Scientist: What does the binder cover on this target, a putative pre-16S rRNA nuclease from Chloroflexota? I see a helix face with small alanines among charged side chains, beside a strand edge and a loop that offer greasy and aromatic ones. Here are the sequences, numbered sequentially along each chain.
Target: MKLLGLDVGDRRIGVAVSDATGLIATPLEIVHRTSRVQDFRRIASLLREQQAGGLVVGHPLNDDGSASAQAQRIERYVATLAEALRAEGLDVPIIFWDERFSTQRAEEAVALSGRRSRQRRGHIDAVAAAVILQDYLDEQRPPAAPPEEDIS
Starting binder, a nanobody: QVQLVESGGGLVQPGGSLRLSCAASGFSEPIFAMAWFRQAPGKEREGVSWLIISGDVTTYVDSVKDRFTISRHNANNTVYLQMNMLKPEDTAIYYCAATVANYFTRNSTFIPYWGQGTQVTVSS

The predicted pose of the binder on its target:
């Protein structure tokens, strides 16, 4: 089952997609936020085009696990998105995933790729979404039967 | 064992109010989201209201917005649905539902934990 990853920012939403086997997350697109109607329509289109069965959304929790003001805004945004998706018959499950370090990892990943500075800024949000989604996918797979951490 | 127990249903006249409660117990993982669903006779079960615990974020279907309020009591894992200005079309069995860990859905098919339901009847 393919998943979309979302990094919801104030002006842009980074989008990533997994492969059908749930092994690899890849940057897909940046949605430049204009209005909720247009933003949600684009996310719905991506879900249909990719035949994705779920969303993984970055969740910037405080260090103690409580919701930051940004996390609360994202929760409200996603709750509204979920309503719009249900109205279009795309009522997929949504997983909130800890993103506290995803932007730094995305910046590191882009820097290692050798992309130009301007291209790096325009690519960062989709890479951050891919880091979030990849982290989720890795925690769901037992790499050669790890016994310990159960993320559910 | 995991339990969601609804209470507070009953018979009420149009324009009246009821407060539903849902007590959650036996969960080994933190509850992430709680919701109220309802099912009227001959209809599919439909969502009414949702609460994401971490941010206290609430949402409602349009038909109950401004009349119903979902809330929780932090100390005892109890969620409430305050229902005001009740109408005959609000007549239904009301179900409490929950997800754990970091999982949120509005689709009843993907919700793992349900209460037994409480009847609300709005009749003149």
């Amino acid at each position: 089952m393919k998943l979309l990853g979302l990094d919801v920012g104030d002006r842009r939403i980074g989008v990533a997609v997994s492969d059908a086997t749930g092994l690899i997350a890849t940057p897909l697109e940046i949605v430049h936020r204009t209005s909720r109607v247009q933003d949600f329509r684009r996310i719905a289109s991506l879900l249909r085009e990719q035949q994705a069965g779920g969303l993984v959304v970055g969740h910037p929790l405080n260090d103690d696990g409580s919701a930051s003001a940004q996390a609360q805004r994202i929760e409200r945004y996603v709750a509204t998105l979920a309503e719009a998706l249900r109205a279009e018959g795309l009522d997929v499950p949504i997983i909130f995933w800890d993103e506290r370090f995803s932007t730094q990892r995305a910046e590191e990943a882009v820097a290692l790729s050798g992309r130009r500075s301007r291209q790096r800024r325009g690519h960062i949000d989709a890479v951050a979404a891919a880091v979030i989604l990849q982290d989720y996918l890795d925690e769901q797979r037992p790499p050669a039967a790890p016994p310990e951490e159960d993320i559910s | 064992q995991v339990q969601l127990v609804e209470s507070g249903g009953g018979l009420v006249q149009p324009g009246g109010s009821l407060r539903l409660s849902c007590a959650a117990s036996g969960f080994s993982e933190p509850i992430f989201a709680m919701a109220w669903f309802r099912q009227a006779p001959g209809k599919e079960r439909e969502g009414v209201s949702w609460l994401i615990i971490s941010g206290d974020v609430t949402t409602y279907v349009d038909s109950v917005k401004d009349r119903f309020t979902i809330s929780r009591h932090n100390a005892n894992n109890t969620v409430y649905l305050q229902m005001n200005m009740l109408k005959p079309e609000d007549t239904a069995i009301y179900y409490c539902a929950a997800t754990v860990a970091n999982y949120f859905t509005r689709n009843s098919t993907f919700i793992p934990y349900w209460g037994q339901g409480t009847q609300v009847t709005v009749s003149s």

Colleague: The helix part includes the target's Glu75, Arg76, Ala79, Ala82, Glu83 and Arg86; the strand and loop supply His59, Asp91, Pro93, Ile94, Ile95 and Phe96. In the binder, CDR2 leans on Glu75, CDR1 places Phe32 against His59 and Phe96, and CDR3 runs along the strand, pairing backbone to backbone at Asn102 and Phe104. These are all computed structures, and each verdict rests on how a prediction model rates the interface, not on a bench experiment. The best design so far is the template.

Scientist: First step: leucine in place of Tyr103 and leucine in place of Phe104, both in CDR3. Were the binder to carry them, how would it fare against the template?

Colleague: Likely far worse, by the prediction, so the template stays. Tyr103 rests on the target's Pro93, while Phe104 packs against Ala82 and Phe96. The double variant gives no trustworthy docked pose, so its new contacts can't be read. Losing two aromatic rings at once may be the problem, but the pair can't say which matters.

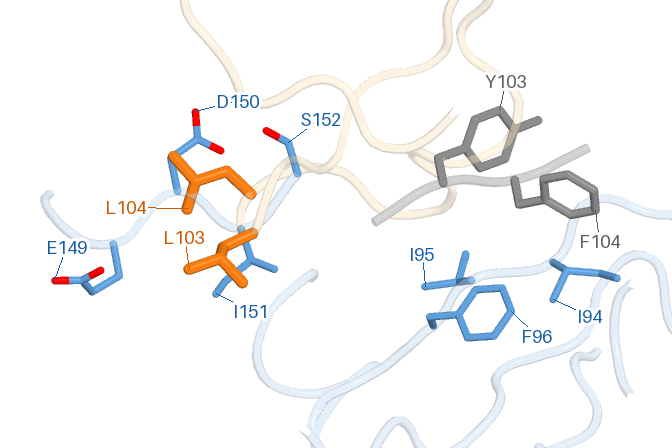
Leucine in place of Tyr103 and Phe104, old side chains gray and new ones orange, laid onto the earlier pose, with Ile94, Ile95 and Phe96 among the target residues in blue. In every panel, a dashed line is a polar contact in that particular model; only those that persist from model to model count as bonds in the text.

Scientist: Next, methionine in place of Phe104 with tyrosine in place of Thr105. A stronger or a weaker candidate?

Colleague: Much weaker, the model predicts, and the template stands. Phe104 gives up its ring for a flexible chain, and Thr105, which only grazes Val92 and Pro93, becomes bulky. Again the model finds no reliable placement. Either change could be to blame.

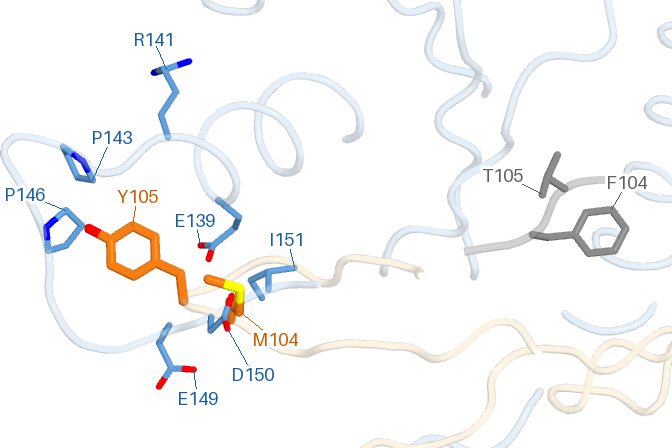
Methionine in place of Phe104 and tyrosine in place of Thr105, laid onto the earlier pose, with target residues including Glu139, Arg141 and Pro143.

Scientist: Now CDR2: tyrosine in place of Ser54 and tyrosine in place of Gly55. Is that neutral for binding?

Colleague: No, it's predicted to be strongly detrimental; the template is kept. Ser54 hydrogen-bonds to the target's Glu75 through its side chain, Gly55 through its backbone. Two large rings probably crowd a spot filled by two tiny residues, though with no dependable pose that remains a guess.

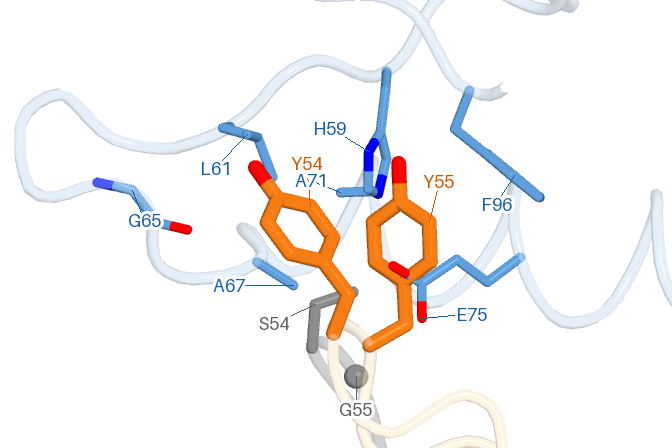
Tyrosine in place of Ser54 and Gly55, laid onto the earlier pose, with target residues including His59, Ala67, Glu75 and Phe96.

Scientist: Then glycine in place of Phe104 and phenylalanine in place of Asn107. What do they do to the strength of the complex?

Colleague: They weaken it badly, in the prediction, and the template doesn't move. Glycine removes the whole side chain that packs on Ala82 and Phe96. Asn107, whose side chain hydrogen-bonds to the backbone of Asp91, becomes a greasy ring that can't do so. Both losses look harmful on paper, but the step doesn't separate them, and no confident arrangement emerges.

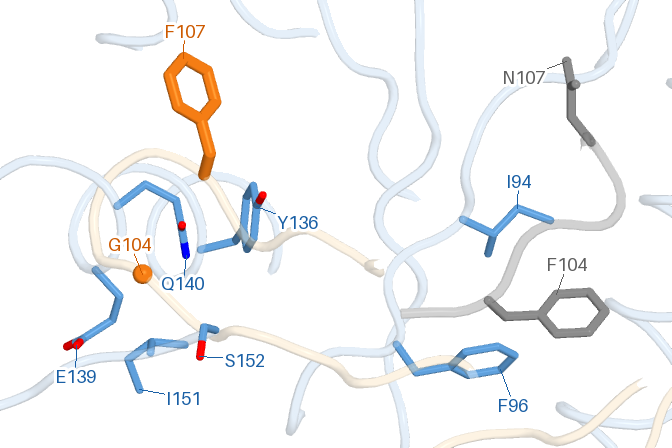
Glycine in place of Phe104 and phenylalanine in place of Asn107, laid onto the earlier pose, with target residues including Ile94, Phe96 and Tyr136.

Scientist: Tyrosine in place of Thr59, at the end of CDR2, plus histidine in place of Tyr103. Does the binder hold on any differently?

Colleague: Not really; the predicted hold is about the same, so the template stays. Tyr59 now packs on Ala79, which Thr59 hardly reached, while His103 moves from Pro93 to Ile95. A gain in one place may offset a loss in the other.

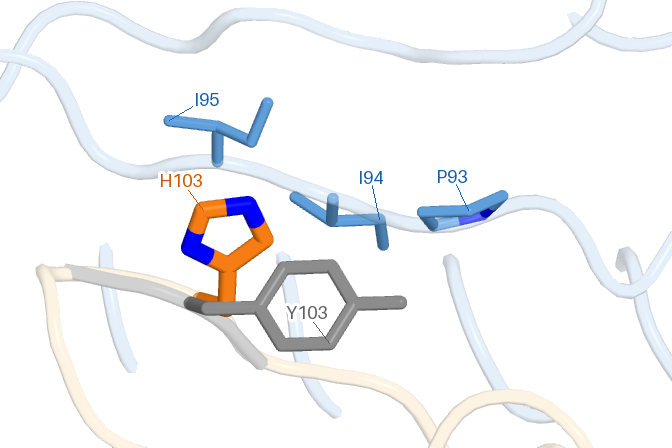
Histidine in place of Tyr103, with target residues Pro93, Ile94 and Ile95.

Scientist: Leucine in place of Ile52 in CDR2, and glutamine in place of Arg106 in CDR3. How would that compare with the template?

Colleague: Likely better, by the prediction, and this becomes the new template. Leu52 keeps Glu75 but loses Phe96. Arg106 has a salt bridge to Glu83; Gln106 gives that up, still packs on Ala82 and Glu83, and hydrogen-bonds to Arg86. An uncharged side chain may simply sit more easily near that arginine, but the two substitutions arrive together.

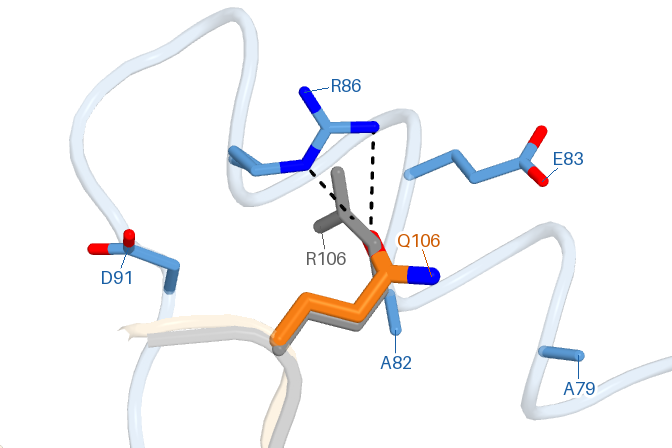
Glutamine in place of Arg106, with target residues Ala79, Ala82, Glu83, Arg86 and Asp91.

Scientist: On that template, leucine in place of Phe32 and isoleucine in place of Thr105. Stronger or weaker?

Colleague: Far weaker, it's predicted, so the template remains. Phe32 is the CDR1 ring against His59 and Phe96, two aromatic neighbors that a leucine can't stack with. Thr105 merely skims the Asp91 to Pro93 loop. No usable pose appears, and the blame can't be assigned from this pair.

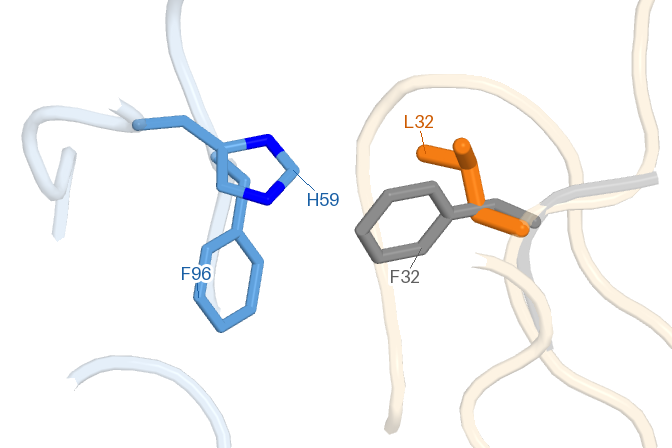
Leucine in place of Phe32, laid onto the earlier pose, with target residues His59 and Phe96.

Scientist: Tyrosine in place of Phe104 and tyrosine in place of Phe110, both in CDR3. Is that a neutral change?

Colleague: No, it's predicted to be a large benefit, and the pair is carried forward. Tyr104 packs on Ala79, Ala82 and Phe96, where Phe104 in this template touches only Phe96, and the backbone pairing with Ile94 survives. Tyr110 stays on Pro93. Tyrosine keeps the ring and adds a polar group, which may suit this mixed surface, but the contacts don't fully explain so big a gain.

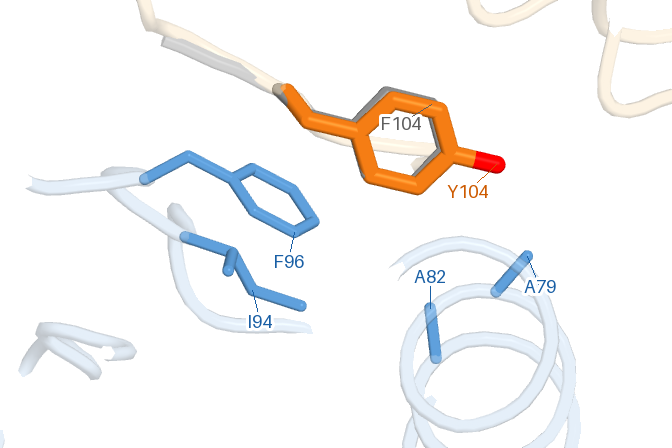
Tyrosine in place of Phe104, with target residues Ala79, Ala82, Ile94 and Phe96.

Scientist: A single substitution now: serine in place of Asn107. What does it do to the complex?

Colleague: Nothing notable, in the prediction; the template stays. Asn107 hydrogen-bonds to both the backbone and the side chain of Asp91, and Ser107 only packs there. Why losing those bonds costs so little isn't clear from the contacts.

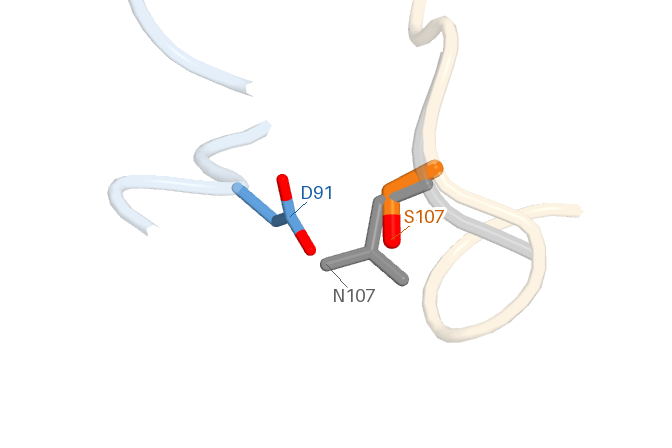
Serine in place of Asn107, with target residue Asp91.

Scientist: And tryptophan in place of Thr105, alone. Does the binder hold on differently?

Colleague: Yes, it's expected to lose its hold badly, so the template is unchanged. Thr105 lies lightly along Asp91, Val92 and Pro93. Tryptophan is far larger, and probably doesn't fit in that space; the model can't place the variant with any confidence.

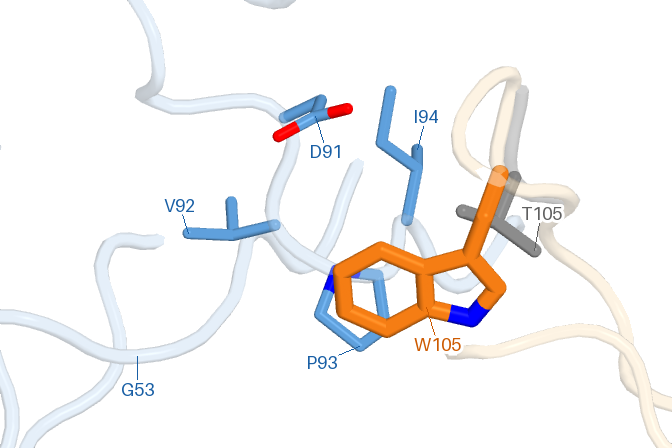
Tryptophan in place of Thr105, laid onto the earlier pose, with target residues Gly53, Asp91, Val92, Pro93 and Ile94.

Scientist: Histidine in place of Tyr103 again, this time by itself. How does it fare against the template?

Colleague: Likely on par, by the prediction, and the template holds. Tyr103 touches Pro93 and Ile95; His103 keeps only Ile95. The smaller ring still seems to find enough greasy surface.

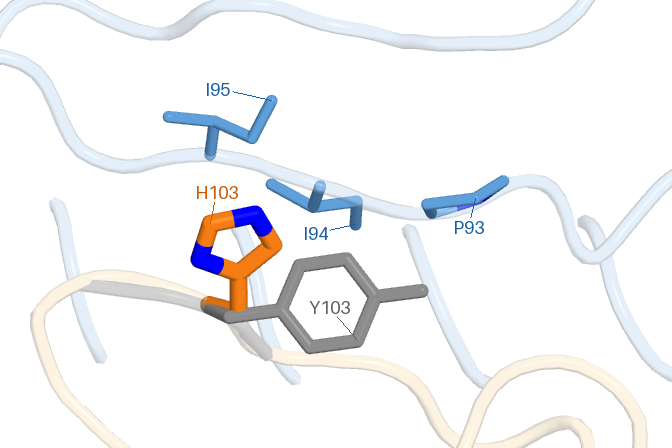
Histidine in place of Tyr103, with target residues Pro93, Ile94 and Ile95.

Scientist: Same position, but leucine in place of Tyr103, alone. Stronger or weaker?

Colleague: Stronger, it's predicted, and it becomes the template. Leu103 still packs on Pro93 and Ile95, and a purely greasy side chain plausibly suits those two. Nearby, Asn102 packs on Phe96 instead of hydrogen-bonding to its backbone. This casts suspicion on leucine at 104 in the very first step, though the surroundings differ now.

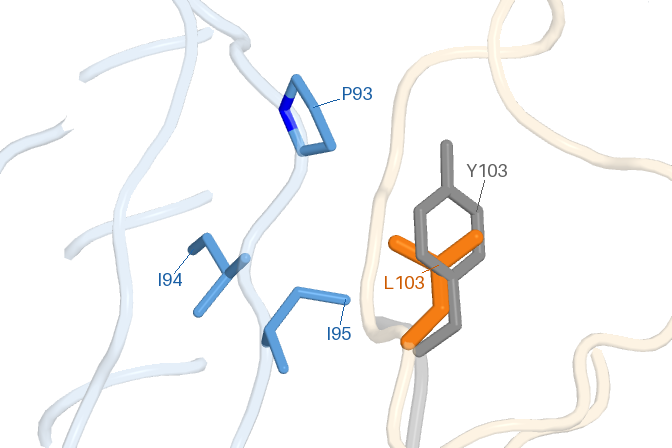
Leucine in place of Tyr103, with target residues Pro93, Ile94 and Ile95.

Scientist: Threonine in place of Val57 in CDR2, with serine in place of Asn107. Neutral for binding?

Colleague: Yes, neutral by the prediction; the template stays. Thr57 keeps Val57's packing on Glu75 and Arg76 and adds a hydrogen bond to Glu75. Ser107 again loses its bonds to Asp91, while Tyr110 gains one to that residue's backbone. Gains and losses seem to cancel.

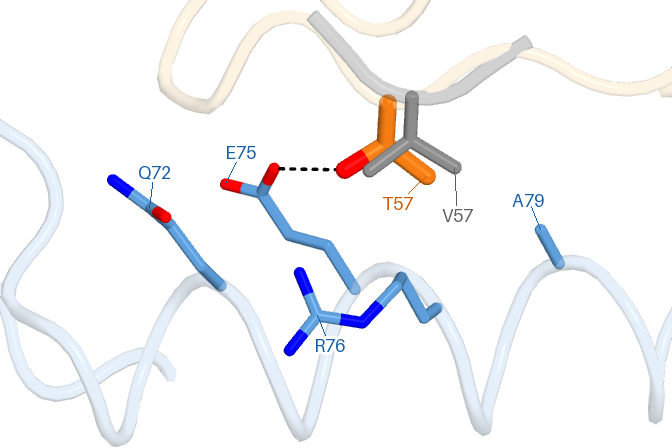
Threonine in place of Val57, with target residues Gln72, Glu75, Arg76 and Ala79.

Scientist: Asparagine in place of Ser54. What happens to the strength of the complex?

Colleague: Nothing notable is predicted, so the template is kept. Asn54 drops the bond to Glu75 but makes others to the backbones of Gly65 and Ala67. One polar side chain seems to substitute for another by finding new partners.

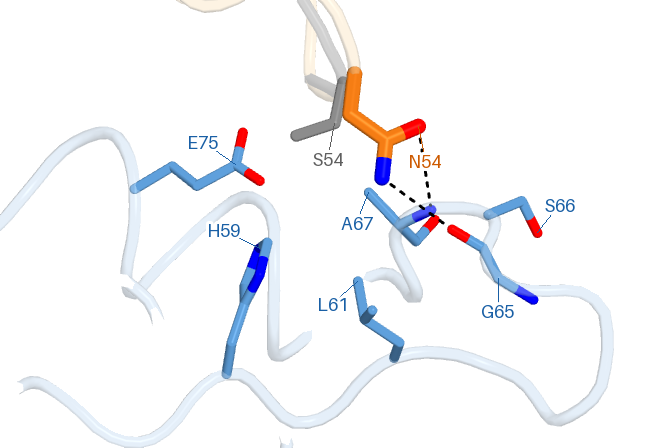
Asparagine in place of Ser54, with target residues His59, Leu61, Gly65, Ser66, Ala67 and Glu75.

Scientist: Serine in place of Gly55 and aspartate in place of Leu103. Does the hold change?

Colleague: Yes, it's predicted to loosen, and the template stays. Ser55 packs on Gln72 and Glu75 and still bonds to Glu75. Asp103 keeps Ile95 but loses Pro93, and a charge is a poor match for greasy neighbors. That makes it the likelier culprit, not a proven one.

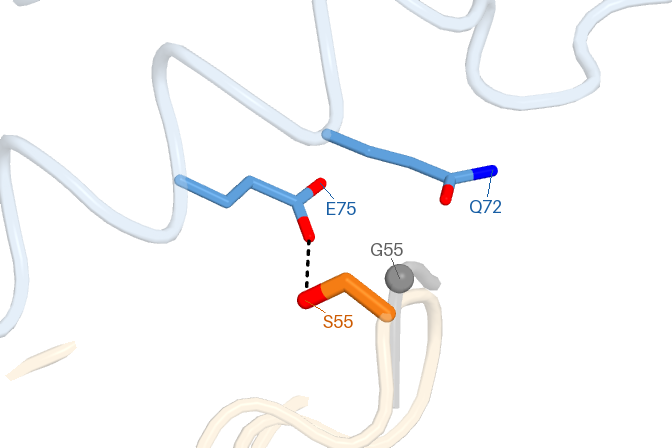
Serine in place of Gly55, with target residues Gln72 and Glu75.

Scientist: Valine in place of Leu52. How would it compare?

Colleague: Likely on par with the template, which stays. Val52 keeps Glu75 and loses Phe96, a contact this position can apparently spare in the model.

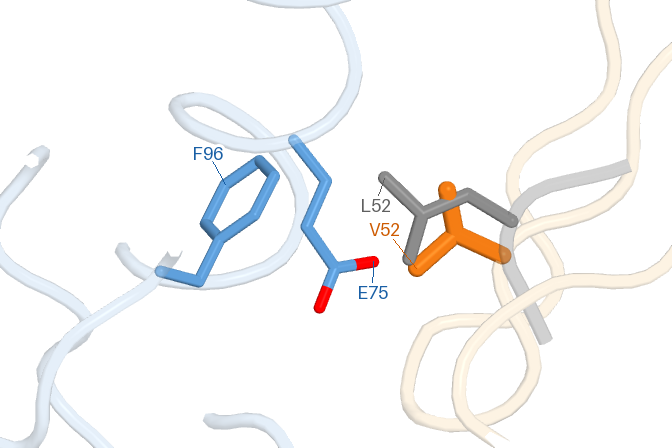
Valine in place of Leu52, with target residues Glu75 and Phe96.

Scientist: Glycine in place of Ser54 and threonine in place of Ser108. Stronger or weaker?

Colleague: Weaker, it's predicted, so the template stands. Gly54 has no side chain to bond with Glu75, the probable reason, since residue 108 has no steady contact with the target either way. Phe32 also loses His59, and Asn107 its bond to the Asp91 side chain.

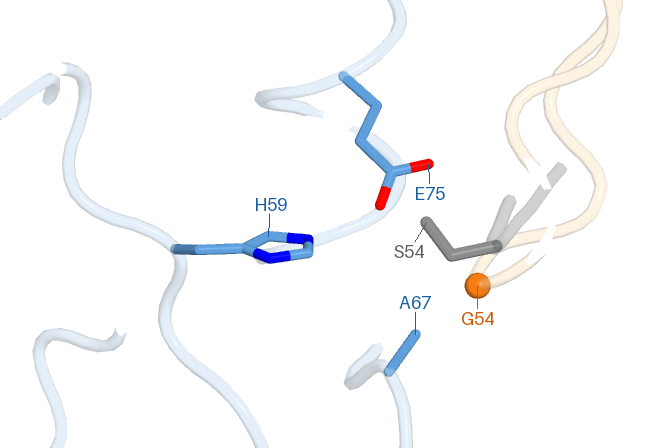
Glycine in place of Ser54, with target residues His59, Ala67 and Glu75.

Scientist: Which design comes out best overall?

Colleague: The one with Leu52, Leu103, Tyr104, Gln106 and Tyr110, predicted to be far better than the start. Its sequence: QVQLVESGGGLVQPGGSLRLSCAASGFSEPIFAMAWFRQAPGKEREGVSWLLISGDVTTYVDSVKDRFTISRHNANNTVYLQMNMLKPEDTAIYYCAATVANLYTQNSTYIPYWGQGTQVTVSS

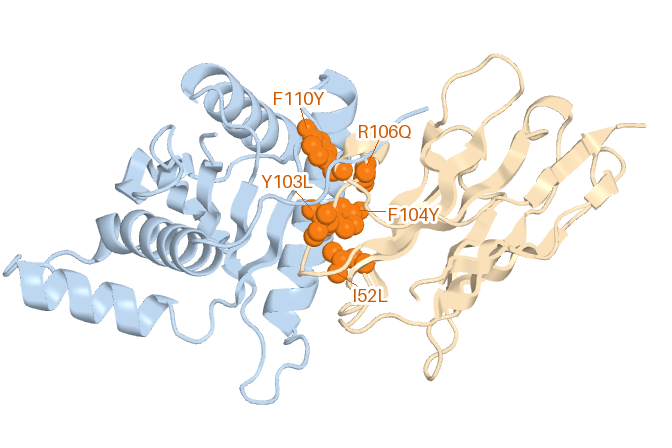
The whole final complex, target pale blue and binder pale orange, with the side chains that differ from the start as orange spheres.

Scientist: So what does this target want from a binder?

Colleague: The predictions favor an aromatic residue at 104, ideally tyrosine, over Ala79, Ala82 and Phe96; leucine, methionine and glycine there all sit in failed pairs. Position 103 favors a greasy side chain against Pro93 and Ile95: leucine leads, histidine matches tyrosine, and aspartate appears in a losing pair. Keep Thr105 small, since tryptophan fails there alone.

In CDR2, position 54 favors a small polar residue, serine or asparagine. Keep Gly55: the pairs that change it do worse, though neither isolates it. Position 52 accepts leucine or valine, and 57 valine or threonine. Phe32 is worth keeping, on the evidence of one confounded pair. Glutamine at 106, near Arg86, and tyrosine at 110, near Pro93, come with winning pairs, so their own shares are unknown. At 107, asparagine and serine serve equally well, while phenylalanine appears only in a failure. Above all, avoid bulk where the binder sits close, and charge where the target is greasy.